The binder covers a patch of strands and neighbouring loops on the cell shape determination protein CcmA from Erythrobacter, where nonpolar side chains lie among aspartates and a lysine. The binder is a nanobody (VHH) with three variable loops, CDR1 to CDR3, set in a framework.

Target sequence, possibly one domain of the protein: MSNPERLPTNGEFSGMARGDVLVPAGADIEISGMIGGDVIVEAGAKAHISGMVRGKVIDLGGEVRVTGMTG

Starting binder: EVQLQASGGGFVQPGGSLRLSCAASGATFPDFVEGWFRQAPGKEREFVSAILGGERQKHYYADSVKGRFTISRDNSKNTVYLQMNSLRAEDTATYYCAWKPSNPGGPTRRYWGQGTQVTVSS

Co-folded model of the target and the binder:
Amino acid sequence: MSNPERLPTNGEFSGMARGDVLVPAGADIEISGMIGGDVIVEAGAKAHISGMVRGKVIDLGGEVRVTGMTG
Amino acid sequence: EVQLQASGGGFVQPGGSLRLSCAASGATFPDFVEGWFRQAPGKEREFVSAILGGERQKHYYADSVKGRFTISRDNSKNTVYLQMNSLRAEDTATYYCAWKPSNPGGPTRRYWGQGTQVTVSS
């Protein structure tokens, strides 16, 4: 299992991540870019996914809103 | 409508083992996240473990339980299990199973079962 890329804790991620990414507890971030793997959302995190996620959104107890595309 | 029935809690001495079960009914979604949270009196509910439903077999654990707890799923019974070994006093809590669809465009709500009490005491 590859190590997830840790995203910024706030604001907007508009780039590209080739593999899995982690939205850590306490984060409040919009993902408008492209994620090649899964998005793992920790408990206590907020994520708004407006871009594209090729994998799944794995919500481990956070707040997730999806307005873009996921796998 | 999704309903979750948790069972398997009880009293156990430190170092002991328990196995929790969570049977789901009313769910036909092919993709989901299912798992366990716990809440001790006076504390916030915390994540314990989760498993992906569907073709990929991924398991997630809180750091505090890694190596001691094992999550698994019996698809024929639509039931997830949490095997808890090497139990400690700090594992004492009400354990809740939870289920969330991961289908594109679907609802973002998490469904919760009733709690089952786990008490680890010498």
């Amino acid at each position: 299992m590859s190590n997830p890329e840790r995203l910024p804790t706030n604001g907007e991620f508009s780039g590209m991540a080739r593999g899995d990414v982690l939205v850590p507890a306490g984060a409040d971030i919009e993902i408008s870019g492209m994620i090649g793997g899964d998005v793992i959302v920790e408990a206590g995190a907020k994520a708004h996914i407006s871009g594209m996620v090729r994998g799944k959104v794995i919500d481990l107890g956070g707040e997730v809103r999806v307005t873009g595309m996921t796998g | 409508e999704v309903q979750l029935q948790a069972s398997g809690g009880g009293f156990v001495q430190p170092g002991g083992s328990l196995r929790l079960s969570c049977a789901a009914s009313g769910a036909t979604f092919p993709d989901f996240v299912e798992g366990w949270f716990r809440q001790a009196p006076g504390k916030e509910r915390e994540f314990v473990s989760a498993i992906l439903g569907g073709e990929r077999q991924k398991h997630y654990y809180a750091d505090s339980v890694k190596g001691r707890f094992t999550i698994s799923r019996d698809n024929s019974k639509n039931t997830v299990y949490l095997q808890m070994n090497s139990l400690r006093a700090e594992d004492t809590a009400t354990y809740y199973c939870a289920w969330k669809p991961s289908n594109p465009g679907g609802p973002t709500r998490r469904y919760w079962g009733q709690g089952t009490q786990v008490t680890v005491s010498s």

Numbering is sequential along each chain, not by an antibody scheme. All structures and binding effects here come from computation rather than measurement. Each round makes substitutions in the incumbent, the best binder so far.

## Round 1: L52I

Binder L52, in CDR2, rests against target I58. Does L52I leave affinity intact?

Result: No, predicted affinity drops sharply, and no reliable binding arrangement emerges. Isoleucine branches nearer the backbone than leucine, so shape may matter here as well as nonpolar character.

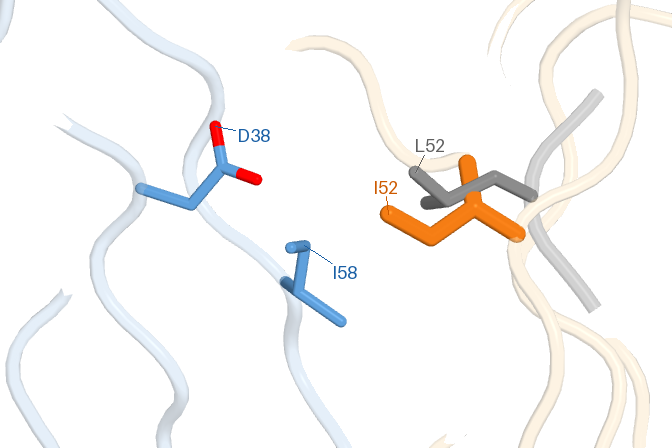
L52I beside target D38 and I58, with the old side chain gray, the new one orange and target residues blue. Throughout, dashed lines are the polar contacts of just the one model drawn; the text goes by what most predictions agree on, which may be fewer bonds.

## Round 2: R110W

Binder R110, in CDR3, lies against target D59, forming a salt bridge with its side chain and a hydrogen bond to its backbone. Does R110W weaken or strengthen binding?

Result: It greatly weakens predicted binding, leaving the binder's placement uncertain. Uncharged tryptophan cannot replace the salt bridge, a likely cause.

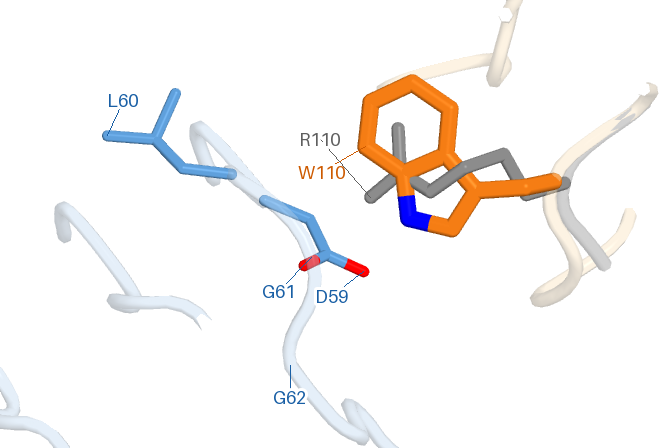
R110W, overlaid on the earlier pose, near target D59 to G62.

## Round 3: V33L/K58R

Binder V33, in CDR1, contacts target I58, while binder K58, in CDR2, forms salt bridges with target D20 and D38. Would V33L/K58R be a step backward?

Result: Yes, modelled binding worsens greatly, with no convincing complex. Both substitutions preserve the chemistry but add bulk, so either might crowd the interface.

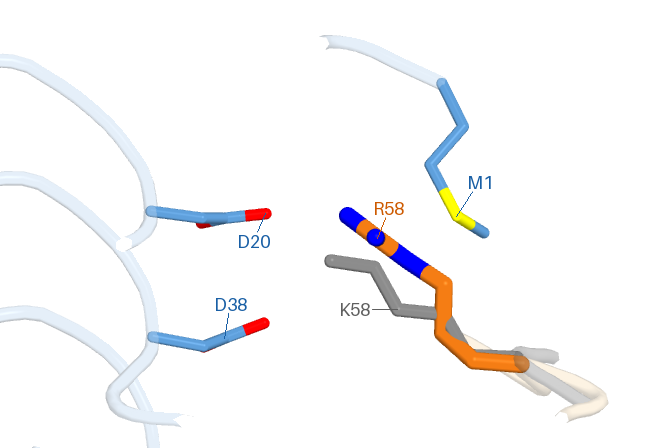
K58R, overlaid on the earlier pose, near target M1, D20 and D38.

## Round 4: E55D/S102V/P107S

Binder S102, in CDR3, grazes target K56 and V57. Binder E55 (CDR2) and P107 (CDR3) have no consistent target partners. If the binder carried E55D/S102V/P107S, would binding get stronger?

Result: Yes, it is predicted to, and this becomes the incumbent. Binder V102 leans on target K56, binder S107 brushes target V64 and R65, and binder D55 has no regular contact. Binder G106 gains a backbone hydrogen bond with target V66, though binder R56 now approaches the like-charged target K56. Valine may suit the lysine's hydrocarbon stem, and removing proline may let the loop adjust, but the contributions cannot be separated.

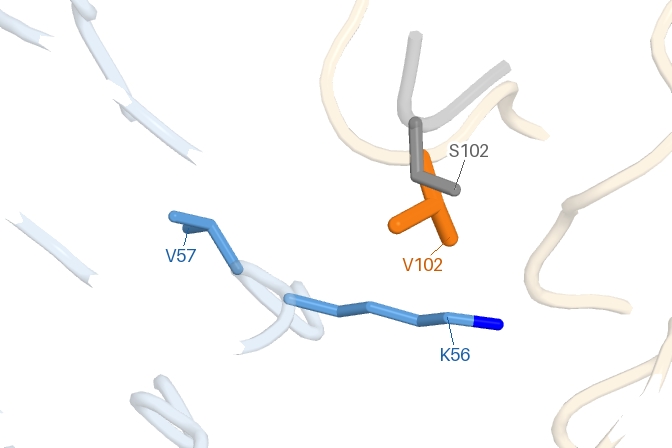
S102V beside target K56 and V57.

## Round 5: N103I/R110K

Binder N103, in CDR3, touches target K56 and hydrogen-bonds to the backbone of target G55 and V57. Binder R110 holds target D59. By your best estimate, does N103I/R110K strengthen, weaken or preserve binding?

Result: It weakens it greatly, by this computed estimate, and no dependable pose remains. Isoleucine's side chain cannot hydrogen-bond, and lysine lacks arginine's reach, so either could be responsible.

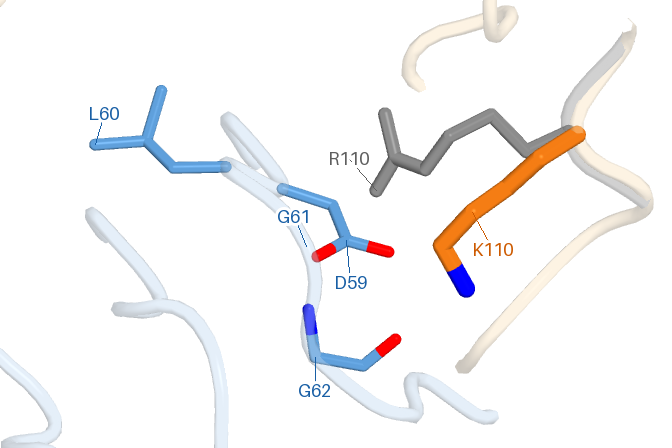
R110K, overlaid on the earlier pose, near target D59 to G62.

## Round 6: K100I

Binder K100, in CDR3, also lies against target D59 and forms a salt bridge with it. What does K100I do to binding?

Result: It weakens predicted binding severely. Binder I100 only skims target D59 and L60. Binder F37 shifts from target G61 to L60, binder L52 leaves target I58, and binder N103 gains a hydrogen bond to the backbone of target G71. A short nonpolar side chain probably suits this acidic spot poorly.

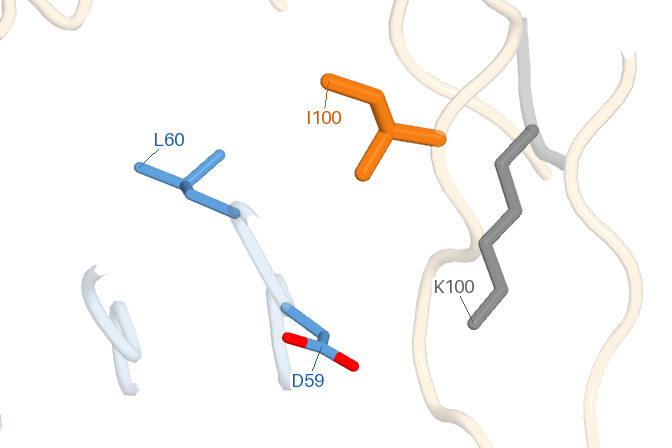
K100I near target D59 and L60, with the old binder overlaid on the new pose.

## Round 7: Q57E

Binder Q57, in CDR2, makes no lasting contact with the target. Does Q57E leave affinity intact?

Result: No, predicted affinity actually increases, and Q57E joins the incumbent. Binder E57 has no regular partner either, so its contacts do not explain the gain.

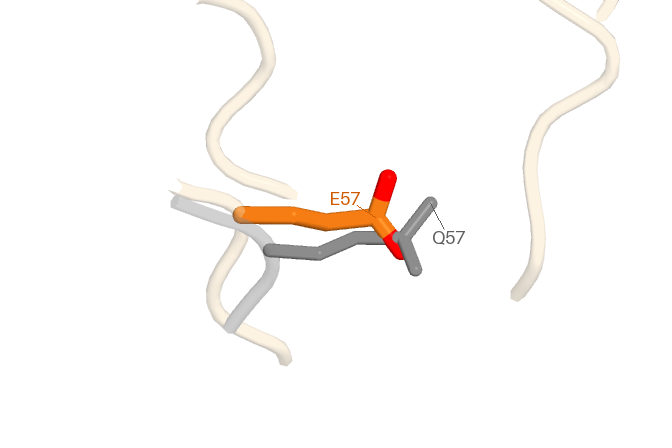
Q57E, with no target residue close enough to draw.

## Round 8: N103M/G106D

In the incumbent's CDR3, N103 now only grazes target T70, while binder G106 shares a backbone hydrogen bond with target V66. Does N103M/G106D weaken or strengthen binding?

Result: Modelled binding weakens greatly, and the binder cannot be placed reliably. Glycine permits backbone shapes that other residues resist, so losing it may distort the loop, though methionine could also be at fault.

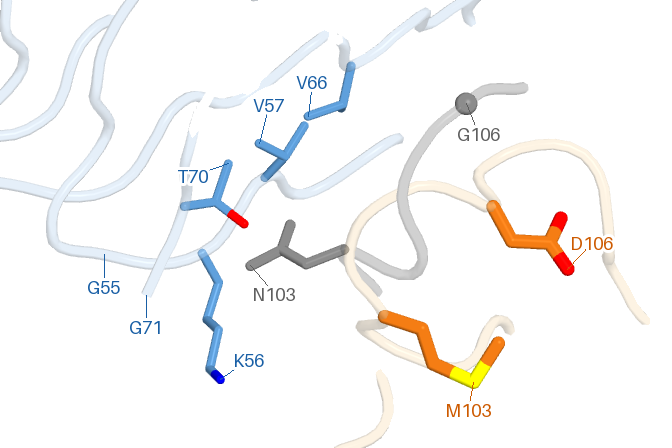
N103M/G106D near target G55 to V57, V66, T70 and G71.

## Round 9: D31E/A50N/N103Q

Binder D31, in CDR1, forms a salt bridge with target K56. Binder A50 (CDR2) and N103 lightly touch target L60 and T70, respectively. Would D31E/A50N/N103Q be a step backward?

Result: Yes, predicted binding is far worse. Binder E31 merely brushes target K56, and binder Q103 has no consistent contact. Binder N50 hydrogen-bonds to the backbone of target L60, and binder P104 and G105 engage target G71 and T70. However, binder V33, F47 and D55 lose their respective contacts with target I58, L60 and K56. The longer side chains may displace the binder, costing more than the new contacts repay.

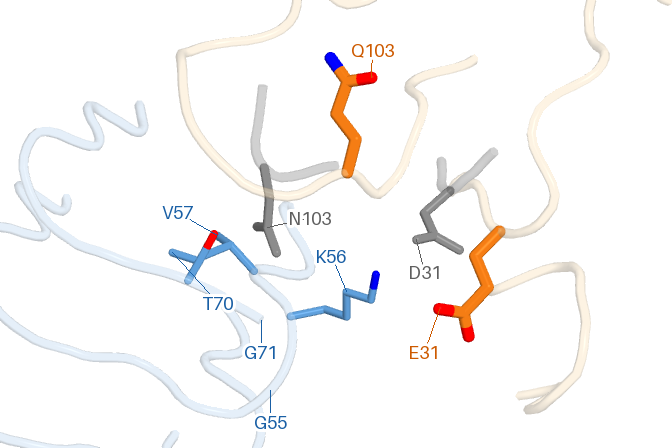
D31E/N103Q near target G55 to V57, T70 and G71.

## Round 10: D55I/G105P

In the incumbent, binder D55 forms a salt bridge with target K56, and binder G105, in CDR3, skims target V66. If the binder carried D55I/G105P, would binding get stronger?

Result: No, it is expected to stay about the same, and the incumbent remains. Binder P105 nestles against target V57, V66 and T70, while binder I55 has no steady partner. Binder V33 and R56 lose their packing with target I58 and K56, and binder K100 loses its salt bridge to target D59. Gains and losses plausibly cancel.

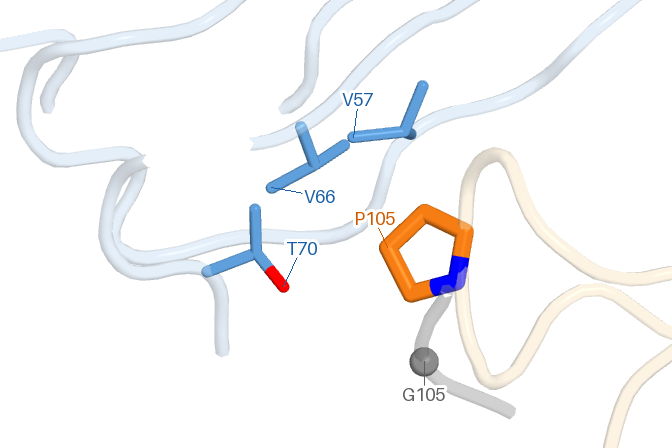
G105P near target V57, V66 and T70, with the old binder overlaid on the new pose.

## Round 11: G105R

Binder G105 makes only glancing contact with target V66. Would you estimate that G105R strengthens, weakens or preserves binding?

Result: It roughly preserves predicted binding and is not carried forward. Binder R105 lies along target T67 and hydrogen-bonds to the backbone of target T67 and G68. These contacts may only repay the cost of immobilising a long, well-hydrated side chain.

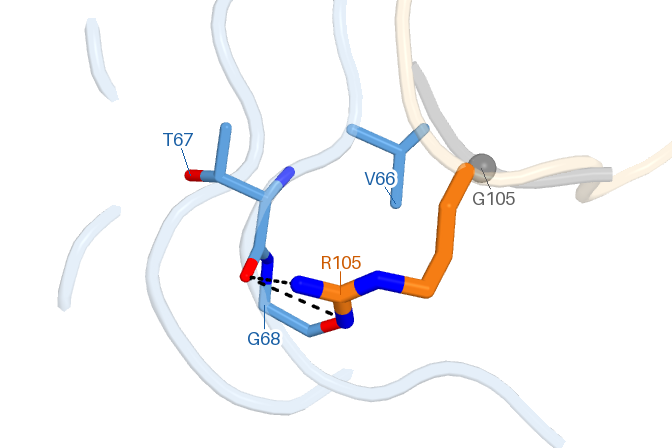
G105R beside target V66, T67 and G68.

## Round 12: R110N

Binder R110 engages both the charge and the backbone of target D59. What does R110N do to binding?

Result: It weakens computed binding drastically, leaving no trustworthy pose. Asparagine can hydrogen-bond but is short and neutral, which suggests that polarity alone is insufficient.

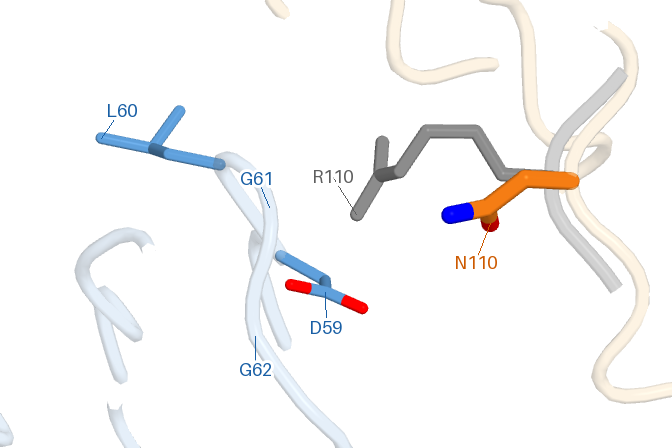
R110N, overlaid on the earlier pose, near target D59 to G62.

## Round 13: R56K/R110P

Binder R56, in CDR2, forms a salt bridge with target D38 and rests against target K56. Binder R110 pairs with target D59. Does R56K/R110P leave affinity intact?

Result: No, predicted affinity drops steeply, and the complex becomes uncertain. Proline removes a charge and constrains the backbone at an already sensitive position, a plausible cause, although R56K may contribute.

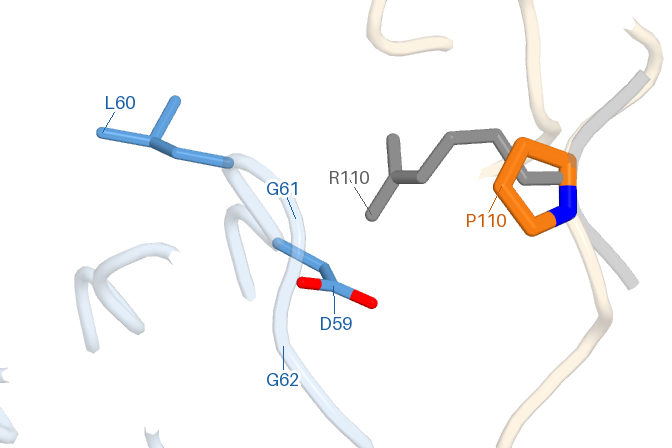
R110P, overlaid on the earlier pose, near target D59 to G62.

## Round 14: V33W/A50F/K58H

Binder V33 meets target I58, binder A50 grazes target L60, and binder K58 bridges target D20 and D38. Does V33W/A50F/K58H weaken or strengthen binding?

Result: It weakens modelled binding greatly, with no credible pose. Two large rings may overfill the interface, while mostly neutral histidine is probably a poor partner for the aspartates.

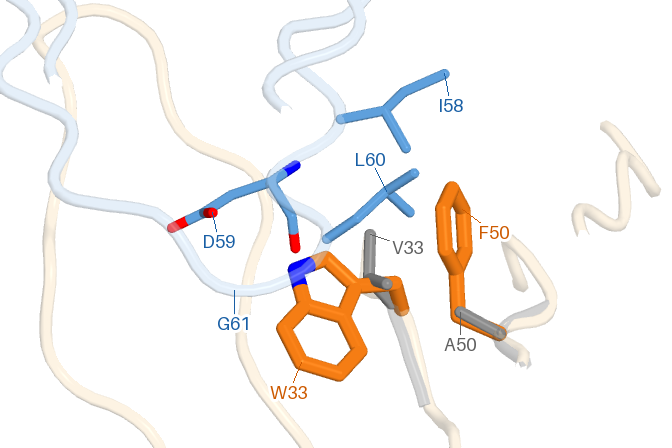
V33W/A50F, overlaid on the earlier pose, near target I58 to G61.

## Round 15: D55Y/R110K

Binder D55 and R110 form salt bridges with target K56 and D59, respectively. Would D55Y/R110K be a step backward?

Result: Yes, a large one in predicted binding, and the binder's position is unresolved. Both variants containing R110K fare badly, hinting that arginine's forked tip matters beyond its charge, but neither isolates that substitution.

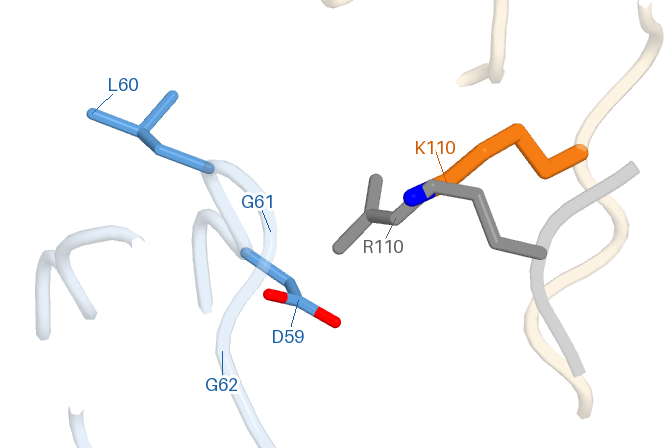
R110K beside target D59 to G62.

## Round 16: V33D

Binder V33 sits against the nonpolar target I58. If the binder carried V33D, would binding get stronger?

Result: No, it is predicted to weaken sharply instead, with no settled pose. Burying a carboxylate against isoleucine is probably costly, and nearby target D59 may repel it.

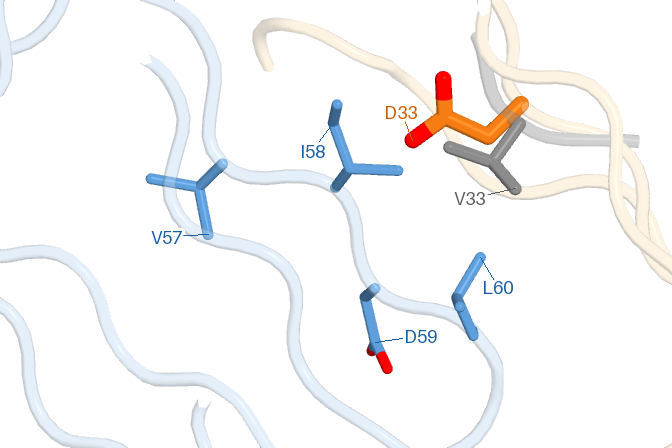
V33D, overlaid on the earlier pose, near target V57 to L60.

## Round 17: V33L/V102I

Binder V33 contacts target I58, and binder V102 contacts target K56. What is your best estimate: does V33L/V102I strengthen, weaken or preserve binding?

Result: It strengthens predicted binding and becomes the incumbent. Binder L33 reaches both target I58 and D59, while binder I102 stays against target K56. Binder P104 now meets target G71, and the backbone of binder G105 hydrogen-bonds to target T70. Binder R56 loses its packing with target K56, and binder G106 its hydrogen bond with target V66.

Slightly larger nonpolar side chains may fill the interface better, though neither earns the credit alone. Leucine's acceptance here casts suspicion on K58R in round 3, although the surrounding sequence differs.

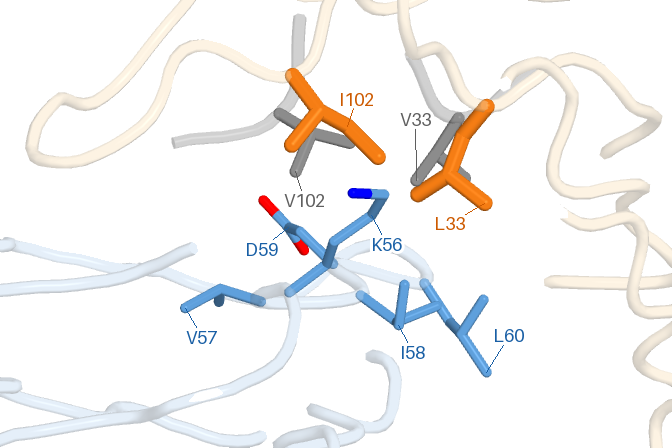
V33L/V102I beside target K56 to L60.

## What does this target want from a binder?

The best design is that of round 17, which carries V33L/E55D/Q57E/S102I/P107S relative to the start. It is predicted to bind far better than the starting binder, and its interface is modelled with confidence.

Final binder: EVQLQASGGGFVQPGGSLRLSCAASGATFPDFLEGWFRQAPGKEREFVSAILGGDREKHYYADSVKGRFTISRDNSKNTVYLQMNSLRAEDTATYYCAWKPINPGGSTRRYWGQGTQVTVSS

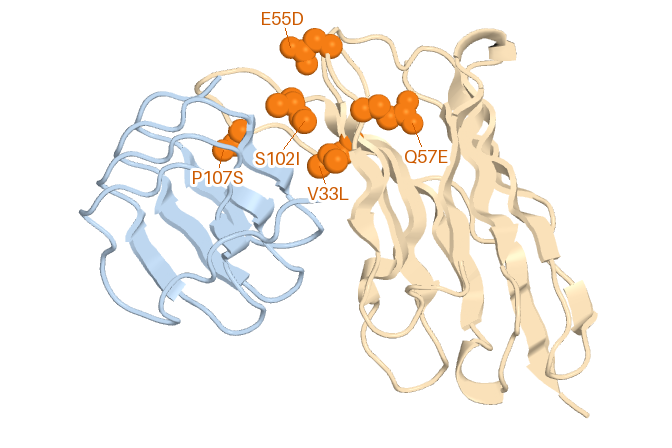
The whole final complex, with the target pale blue, the binder pale orange and side chains that differ from the start as orange spheres.

The predictions favor a closely fitted nonpolar centre. Binder L33 and L52 cover target I58, while the framework's aromatic F37, F47 and Y60 gather around target L60, with binder Y60 also reaching target I40 and I58. Binder I102 adds nonpolar contact with target K56.

Around that centre, they favor complementary charges: binder K100 and R110 for target D59, binder K58 for target D20 and D38, binder R56 for target D38, and binder D31 and D55 for target K56. Arginine at binder position 110 has the most support, since every variant lacking it fares far worse. Binder E57 is also favored, without an evident contact.

In CDR3, binder P104, G105 and S107 meet target G71, T70 and the backbone of V64, respectively. Binder position 105 appears tolerant, but its extra contacts in rounds 10 and 11 bring no net predicted gain.

The predictions argue against removing the positive side chains facing target D59, placing an acid at binder position 33, or using isoleucine at binder position 52. They also disfavor large rings at binder positions 33 and 50 and replacements of binder K58, N103 or G106, though that evidence comes only from combined substitutions.